Tuning an antibody Fv against archaeal Alba

The starting design is an antibody Fv that sits across a helical face and a neighbouring strand of Alba, an archaeal DNA/RNA-binding protein. All structures and binding outcomes here are computational estimates, and none has been measured.

Target: MSAQPSSIYIGKKPLLNYVLAAMINFNSGVDTVILKARGNMIGKAVDVARMVIERMLNTVKIEDIKIDSEFIEQEGGGKRRVSTIEITLKHELA

Starting design: VH: QVQLQESGPGLVKPSETLSLTCTVSGGSLSNALWSWVRQPPGKGLEWIGYINYKGRTNYNPSLKSRLTISVDMSKSQFSLTLSSATAADTAVYYCARFDLSGPVIFFDYWGQGTLVTVSS VL: DIVMTQSPLSLPVTPGEPASISCRSSQSLLSPFGLNLLAWYLQKPGQSPQLLIYLVSNRFSGVPDRFSGSGSGTDFTLKISRVEAEDVGVYYCMQALDLPYTFGQGTRLEIK

Folding the sequences together gives this model.
Amino acid sequence: MSAQPSSIYIGKKPLLNYVLAAMINFNSGVDTVILKARGNMIGKAVDVARMVIERMLNTVKIEDIKIDSEFIEQEGGGKRRVSTIEITLKHELA
Amino acid sequence: QVQLQESGPGLVKPSETLSLTCTVSGGSLSNALWSWVRQPPGKGLEWIGYINYKGRTNYNPSLKSRLTISVDMSKSQFSLTLSSATAADTAVYYCARFDLSGPVIFFDYWGQGTLVTVSS
Amino acid sequence: DIVMTQSPLSLPVTPGEPASISCRSSQSLLSPFGLNLLAWYLQKPGQSPQLLIYLVSNRFSGVPDRFSGSGSGTDFTLKISRVEAEDVGVYYCMQALDLPYTFGQGTRLEIK
């Protein structure tokens, strides 16, 4: 019966779209948001996390960071391994 | 792929309670504000309210005193009740997902809509 | 409540010609992050609304590139570069800056 925490998959759209999504999640009353990214989007996920923390006046903290890998399909066939990140943000009352 | 479907009685007597359920399939309830929007015949769209997966709600102030939105996580459903129905409540009722997974952050999936008639 | 006002309310267009729909809000839709929280929807006859444009100018998945959006603050425009028969329906702008979320009154596009 439990629901998974809200997850935001970081992609190629502007950085602020993902920051806004995270902040709307927290403002809707959830206390946990997970930023997920892979490959060349990992740095962007870190940037999103830092901006969310800054914009929420440090009431949001990084609870956990999980680094792993997965296979993705390449054009033309075959697979390659890419790095993944999951950054768990927690909104805590001061 | 996320799909939404409204269900409930199509006819409601004045002063009785209008009640609808939206069934969600093909995705998690945790990445959205699960919303109701209505459209009187031949007229525009009016946002009714939303609920998130934790049960937190926000209601259109014009309806708030008569309105309850609830969620049943075990059935992947969310529901609308609107008490003391009048002819002004006759409309097509849509359930819709307000996306919070980014980057869209607007209503991206809608049910097919269901007409509810409040006969006077 | 933020009032959304569309013009024109009725828009007959010859196929292949451009179309333009204006949407004005009673307050700026600019969020503190510099993003204007404005979307455009199309409701084809007998169908549910479908998202066309989000955050002023971003086309939703599957939306043809003949649709474009622009504007900022209180003044926004949806343009169709070459109207096709499948574009008929009612177009709505919507703001998501403040609750309650509000829609424009709609613009009915018809082929003449």
């Amino acid at each position: 019966m439990s629901a998974q925490p809200s997850s935001i998959y970081i992609g190629k759209k502007p950085l602020l779209n993902y920051v806004l999504a995270a902040m709307i999640n927290f403002n809707s009353g959830v206390d946990t948001v997970i930023l997920k990214a892979r490959g060349n989007m990992i740095g962007k996920a870190v940037d999103v996390a830092r901006m969310v923390i800054e914009r929420m006046l440090n009431t949001v903290k990084i609870e956990d960071i999980k680094i792993d890998s997965e296979f993705i399909e390449q054009e033309g066939g075959g697979k390659r391994r890419v790095s993944t990140i999951e950054i768990t943000l927690k909104h805590e009352l001061a | 792929q996320v799909q939404l479907q409204e269900s409930g009685p199509g006819l409601v007597k004045p002063s009785e309670t209008l009640s609808l359920t939206c069934t969600v399939s093909g995705g998690s309830l945790s990445n959205a504000l699960w919303s109701w929007v209505r459209q009187p015949p031949g007229k525009g769209l009016e946002w009714i309210g939303y609920i998130n997966y934790k049960g937190r709600t926000n209601y259109n102030p014009s309806l708030k005193s008569r309105l309850t939105i609830s969620v049943d996580m075990s059935k992947s459903q969310f529901s609308l009740t609107l008490s003391s129905a009048t002819a002004a409540d006759t409309a097509v009722y849509y359930c819709a997902r307000f996306d919070l997974s980014g980057p869209v952050i607007f209503f991206d999936y809608w049910g097919q809509g269901t007409l509810v008639t409040v006969s006077s | 409540d933020i009032v959304m006002t569309q013009s024109p309310l009725s828009l007959p267009v010859t196929p292949g010609e451009p179309a333009s729909i204006s949407c004005r809000s009673s307050q700026s839709l600019l969020s503190p992050f510099g993003l204007n929280l404005l979307a455009w929807y199309l409701q084809k006859p007998g169908q549910s609304p479908q998202l066309l444009i989000y955050l002023v100018s971003n086309r939703f998945s599957g939306v043809p590139d003949r649709f474009s959006g622009s504007g900022s603050g209180t003044d926004f425009t949806l343009k169709i570069s070459r109207v096709e028969a499948e574009d008929v329906g009612v177009y709505y702008c919507m703001q998501a800056l403040d609750l309650p979320y509000t829609f424009g009154q709609g613009t009915r596009l018809e082929i003449k």

Numbering runs sequentially along each chain, and binder residues carry the label VH or VL. VH L100 and I105 cover Alba's helix around L20, A21, I24 and N25, with VH P103 against target K13, N17 and Y18. VL F33, L35 and L37 converge on target L20. VH S30 and N31 form hydrogen bonds near Alba's N-terminus, while CDR-H2 meets target S28 to D31. Each variant is built on the best design so far, called the reference, and compared with it.

1. Problem: Would the VH I105R variant outcompete the reference for Alba? Solution: No, it is predicted to lose by a wide margin. The isoleucine in CDR-H3 rests on target L20, A21 and I24, whereas the arginine variant cannot be placed reliably. A long, charged side chain probably suits this hydrophobic patch poorly. The starting design remains the reference.

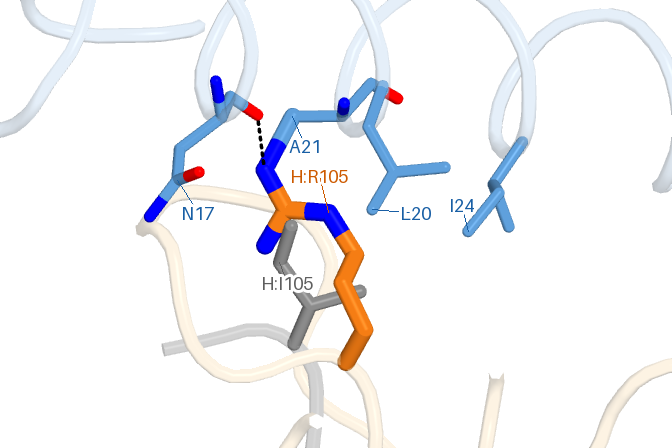
VH I105R is shown near target N17, L20, A21 and I24, with the old side chain gray, the new one orange and target residues blue. Dashes in these pictures mark polar contacts in a single prediction; the discussion ignores those that don't recur across predictions.

2. Problem: Is binding preserved, improved, or reduced following VH Y53L? Solution: Reduced, according to the prediction. The tyrosine in CDR-H2 lies against target A3 and V30, and no dependable arrangement emerges with leucine. Leucine is hydrophobic too, but may lack the reach and shape to span these residues. Tyrosine stays.

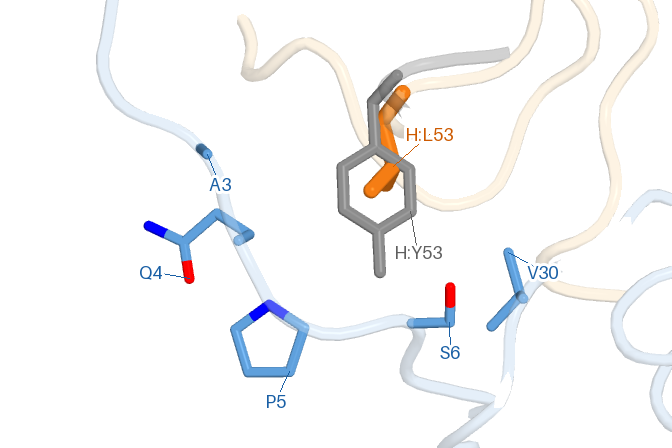
VH Y53L is shown with target A3, Q4, P5, S6 and V30.

3. Problem: If VL F33W/N58W were adopted, would it be worth keeping? Solution: Not especially; predicted binding barely changes. In CDR-L1, VL W33 covers target L20, M23 and R55, as the phenylalanine does. In CDR-L2, VL W58 leans on target K13 and P14, where the asparagine only grazes K13. Larger rings and added contact bring no net gain, so neither mutation is retained.

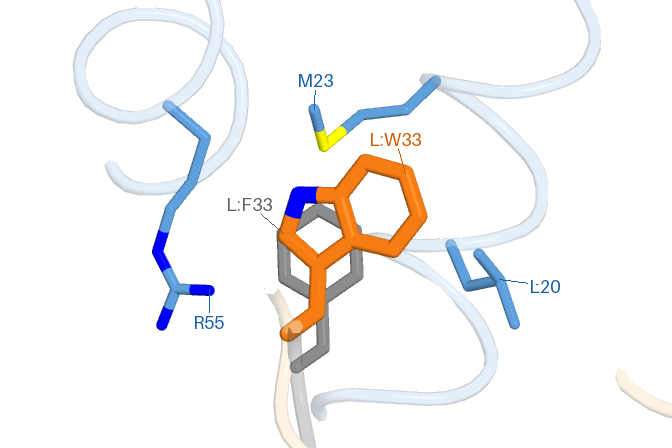
VL F33W is shown with target L20, M23 and R55.

4. Problem: In which direction does VH G102P/VL L37V push binding? Solution: Downward, in the computed comparison. In the reference, VH G102 in CDR-H3 brushes target A21, and VL L37 in CDR-L1 rests on target L20. The variant's placement is uncertain. Proline may constrain the loop, or valine may fall short of the helix, but their effects cannot be separated. Both are dropped.

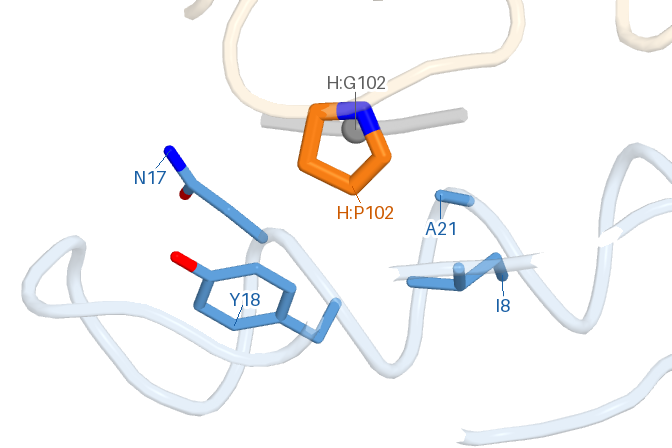
VH G102P is shown with target I8, N17, Y18 and A21.

5. Problem: Would the VH R56A variant outcompete the reference? Solution: Plausibly not; they are predicted to be evenly matched. The CDR-H2 arginine lies against target G29 and hydrogen-bonds to its backbone, while alanine merely skims target S28. The salt bridge from VH K54 to target D31 also disappears, which suggests that these polar contacts contribute little overall. The reference is unchanged.

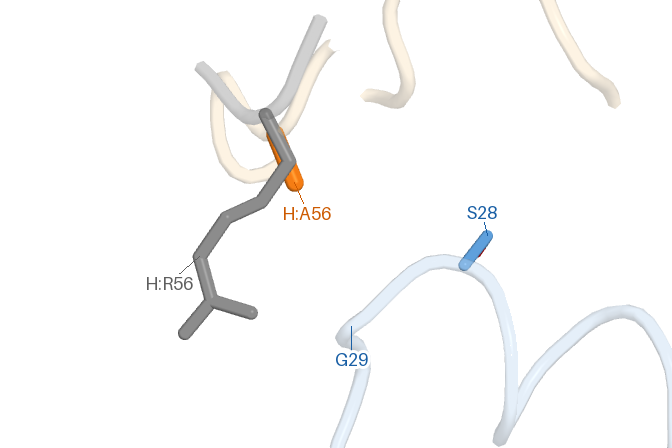
VH R56A is shown with target S28 and G29.

6. Problem: Does VL L37I preserve, improve, or reduce binding? Solution: It preserves predicted binding. Leucine sits against target L20, which isoleucine touches only lightly. A hydrophobic side chain of the same size seems adequate even with looser contact. With no advantage to the swap, leucine stays.

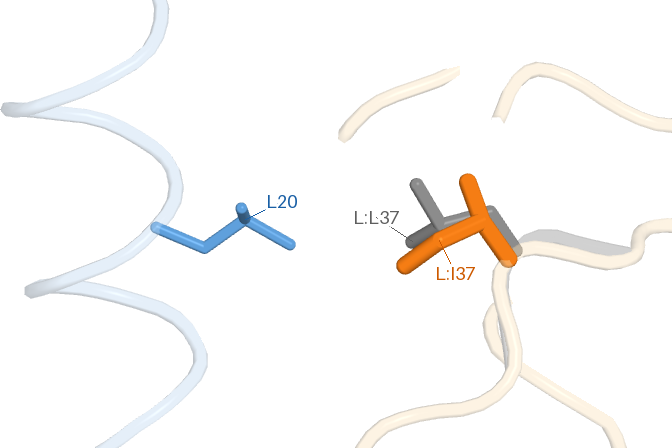
VL L37I is shown with target L20.

7. Problem: Would VL L37F be worth keeping for binding purposes? Solution: No, predicted binding declines sharply. Leucine's contact with target L20 gives way to a complex too uncertain to interpret. Since isoleucine is tolerated, the likely difficulty is fitting a bulky, rigid ring beside the helix. The mutation is discarded.

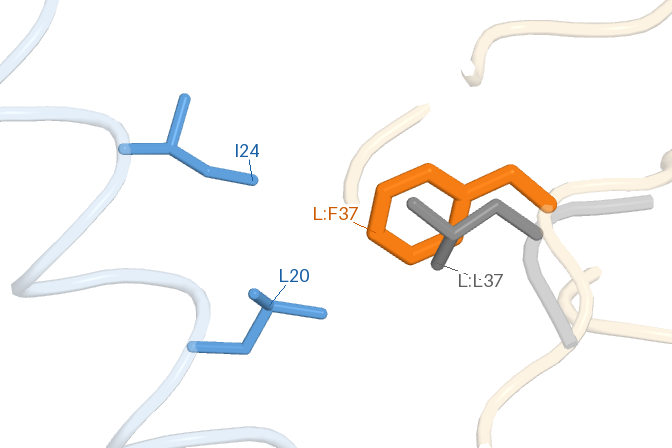
VL L37F is shown with target L20 and I24.

8. Problem: Which way does VH L100R push binding? Solution: Steeply downward, by prediction. This CDR-H3 leucine nestles against target I24 and N25, and its backbone hydrogen-bonds to N25. Arginine yields no trustworthy binding geometry, perhaps because its charge is costly to bury against the helix. Leucine is retained.

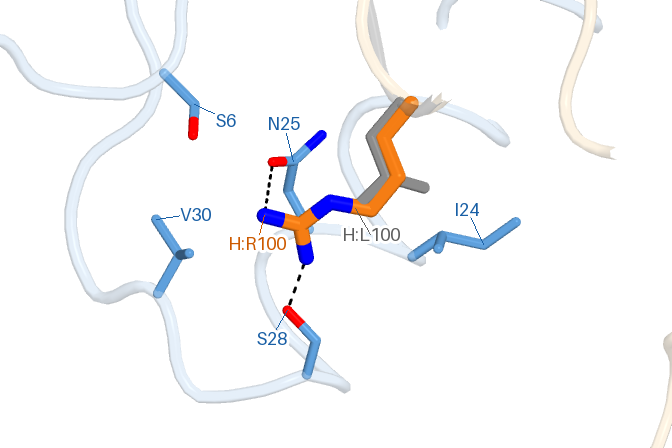
VH L100R is shown with target S6, I24, N25, S28 and V30.

9. Problem: Would VH N52S/Y53F beat the reference for the target? Solution: No, it is expected to lose. In CDR-H2, VH N52 hydrogen-bonds to the side chain and backbone of target S28, while VH Y53 meets target A3 and V30. The variant's contacts cannot be assigned with confidence. Shortening the asparagine, removing the tyrosine hydroxyl, or both could be responsible, and neither mutation goes forward.

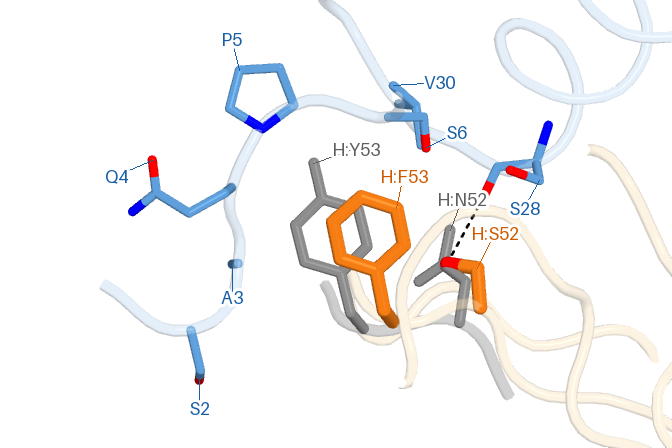
VH N52S/Y53F is shown with target residues including A3, S6, S28 and V30.

10. Problem: Is binding preserved, improved, or reduced following VH N52F? Solution: Reduced, as modelled. Phenylalanine cannot make asparagine's hydrogen bonds to target S28, and the variant has no well-defined placement. The ring may be too large to offer useful packing in exchange. The starting design is still the reference.

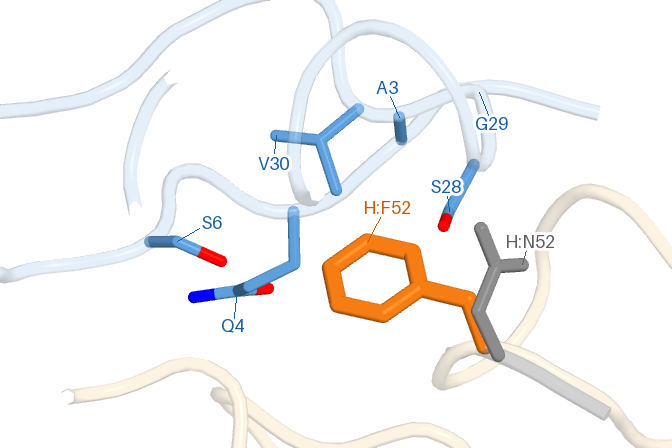
VH N52F is shown with target A3, Q4, S6, S28, G29 and V30.

11. Problem: If VH P103G/VL P32F were adopted, would it be worth keeping? Solution: Yes, predicted binding improves. VH P103 rests on target K13, N17 and Y18, whereas glycine makes a backbone hydrogen bond to N17. Nearby, VH S101 now lies against target Y9 with a hydrogen bond between their backbones, and the VH G102 backbone bonds to target K13. In CDR-L1, VL F32 presses on target R55, which the proline hardly reaches. The VH K54 salt bridge to target D31 and the VH R56 hydrogen bond to target G29 are lost. Glycine may let CDR-H3 settle more closely, though neither mutation can be credited alone. Both enter the new reference.

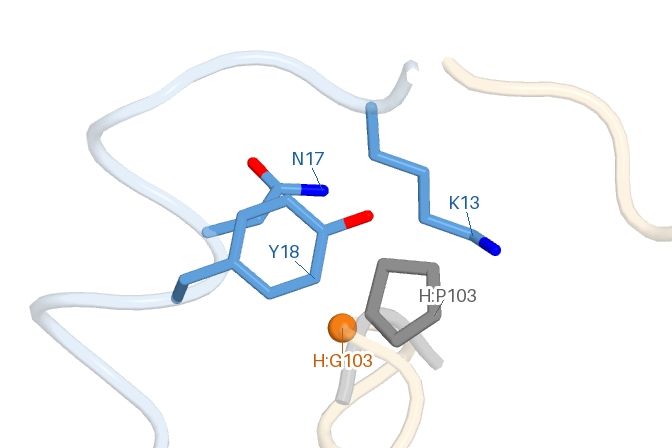
VH P103G is shown with target K13, N17 and Y18.

12. Problem: In which direction does VH Y50T/N52I push binding? Solution: Nowhere; predicted binding stays put. VH Y50 grazes target S28, and threonine makes no lasting contact. VH I52 trades asparagine's hydrogen bonds to target S28 for packing against V30. VH R56 shifts from target G29 to S28, bonding to the backbones of N27 and S28, while VH Y53 leaves target V30. Gains and losses across CDR-H2 appear to cancel, and the pair is not adopted.

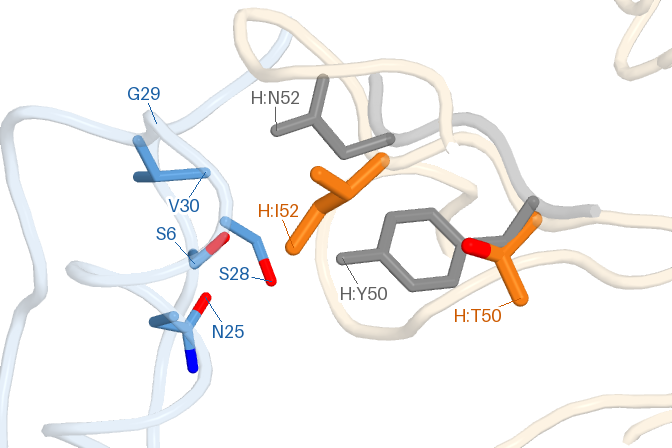
VH Y50T/N52I is shown with target S6, N25, S28, G29 and V30.

13. Problem: Would the VH I105V variant outcompete the reference? Solution: Yes, it is predicted to do so. In the current reference, isoleucine contacts target N17, L20 and A21; valine keeps L20 and A21. The contacts alone do not explain the gain. Valine stays hydrophobic, unlike arginine, and its smaller size may ease the loop's fit against the helix. This variant becomes the reference.

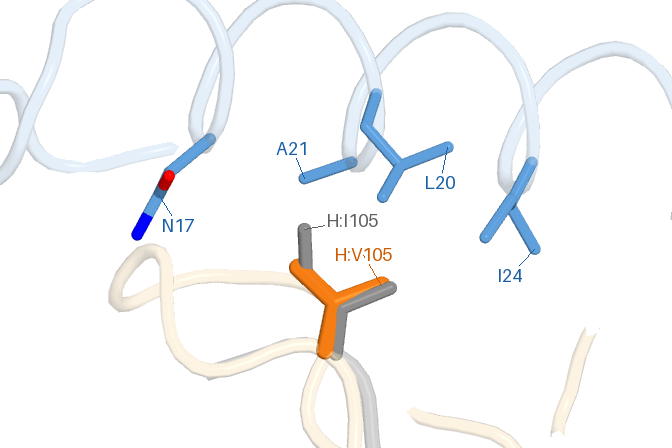
VH I105V is shown with target N17, L20, A21 and I24.

14. Problem: Does VH K54I preserve, improve, or reduce binding? Solution: It improves computed binding. The CDR-H2 lysine, already without its salt bridge, only brushes target V30, whereas isoleucine settles against it. This hydrophobic contact seems to outweigh the loss of VH R56 packing against target G29 and of the VH L100 backbone bond to target N25. The mutation joins the reference.

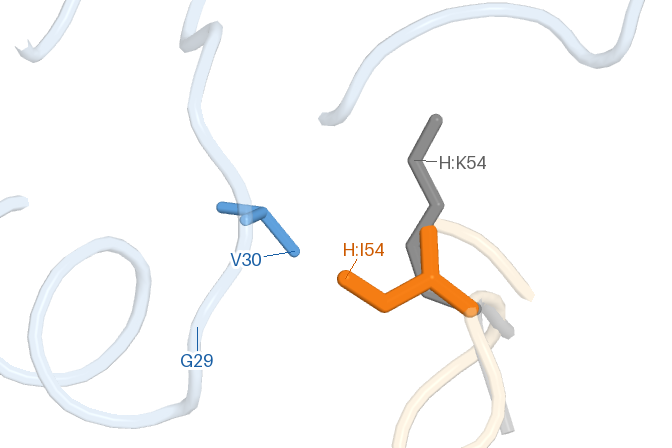
VH K54I is shown with target G29 and V30.

15. Problem: Would VH S30D be worth adopting? Solution: No, predicted binding declines. The CDR-H1 serine hydrogen-bonds to the backbone of target Q4, and its own backbone bonds to target S6. Aspartate loses these bonds and only skims target Q4 and P5, perhaps because it cannot donate a hydrogen bond as a hydroxyl can. VH Y53 gains contact with target Q4 and bonds to the Q4 and S6 backbones, apparently without making up the loss. Serine stays.

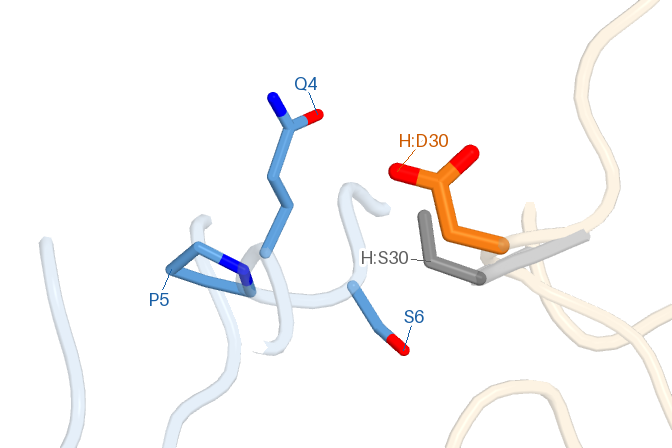
VH S30D is shown with target Q4, P5 and S6.

The best design overall carries VH K54I/P103G/I105V and VL P32F. It has a confidently modelled interface and is predicted to bind far better than the start.

Final design: VH: QVQLQESGPGLVKPSETLSLTCTVSGGSLSNALWSWVRQPPGKGLEWIGYINYIGRTNYNPSLKSRLTISVDMSKSQFSLTLSSATAADTAVYYCARFDLSGGVVFFDYWGQGTLVTVSS VL: DIVMTQSPLSLPVTPGEPASISCRSSQSLLSFFGLNLLAWYLQKPGQSPQLLIYLVSNRFSGVPDRFSGSGSGTDFTLKISRVEAEDVGVYYCMQALDLPYTFGQGTRLEIK

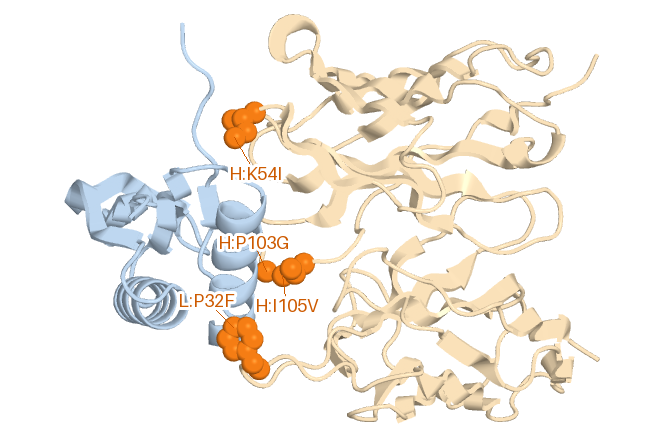
The whole final complex is shown with Alba pale blue, the Fv pale orange and the side chains that differ from the start as orange spheres.

What, then, does Alba want from a binder? Along its helix, the predictions favor closely fitted hydrophobic side chains: VH L100 on target I24 and N25, a compact VH V105 on target L20 and A21, and VL F33 and L35 around target L16 and L20. They also favor an aliphatic VH I54 beside VH Y53 at target V30.

Around this core, the favored design hydrogen-bonds through small polar residues at VH S30, N31 and N52, although isoleucine at VH 52 is tolerated alongside VH Y50T. The backbone of VH S101, G102 and G103 reaches target Y9, K13 and N17. VH G103 is supported only together with VL F32, whose contact with target R55 is not prominent in the final complex.

The predictions argue against arginine at VH 100 or 105, phenylalanine at VL 37 or VH 52, leucine at VH 53 and aspartate at VH 30. On this surface, they favor a close fit over added bulk or charge.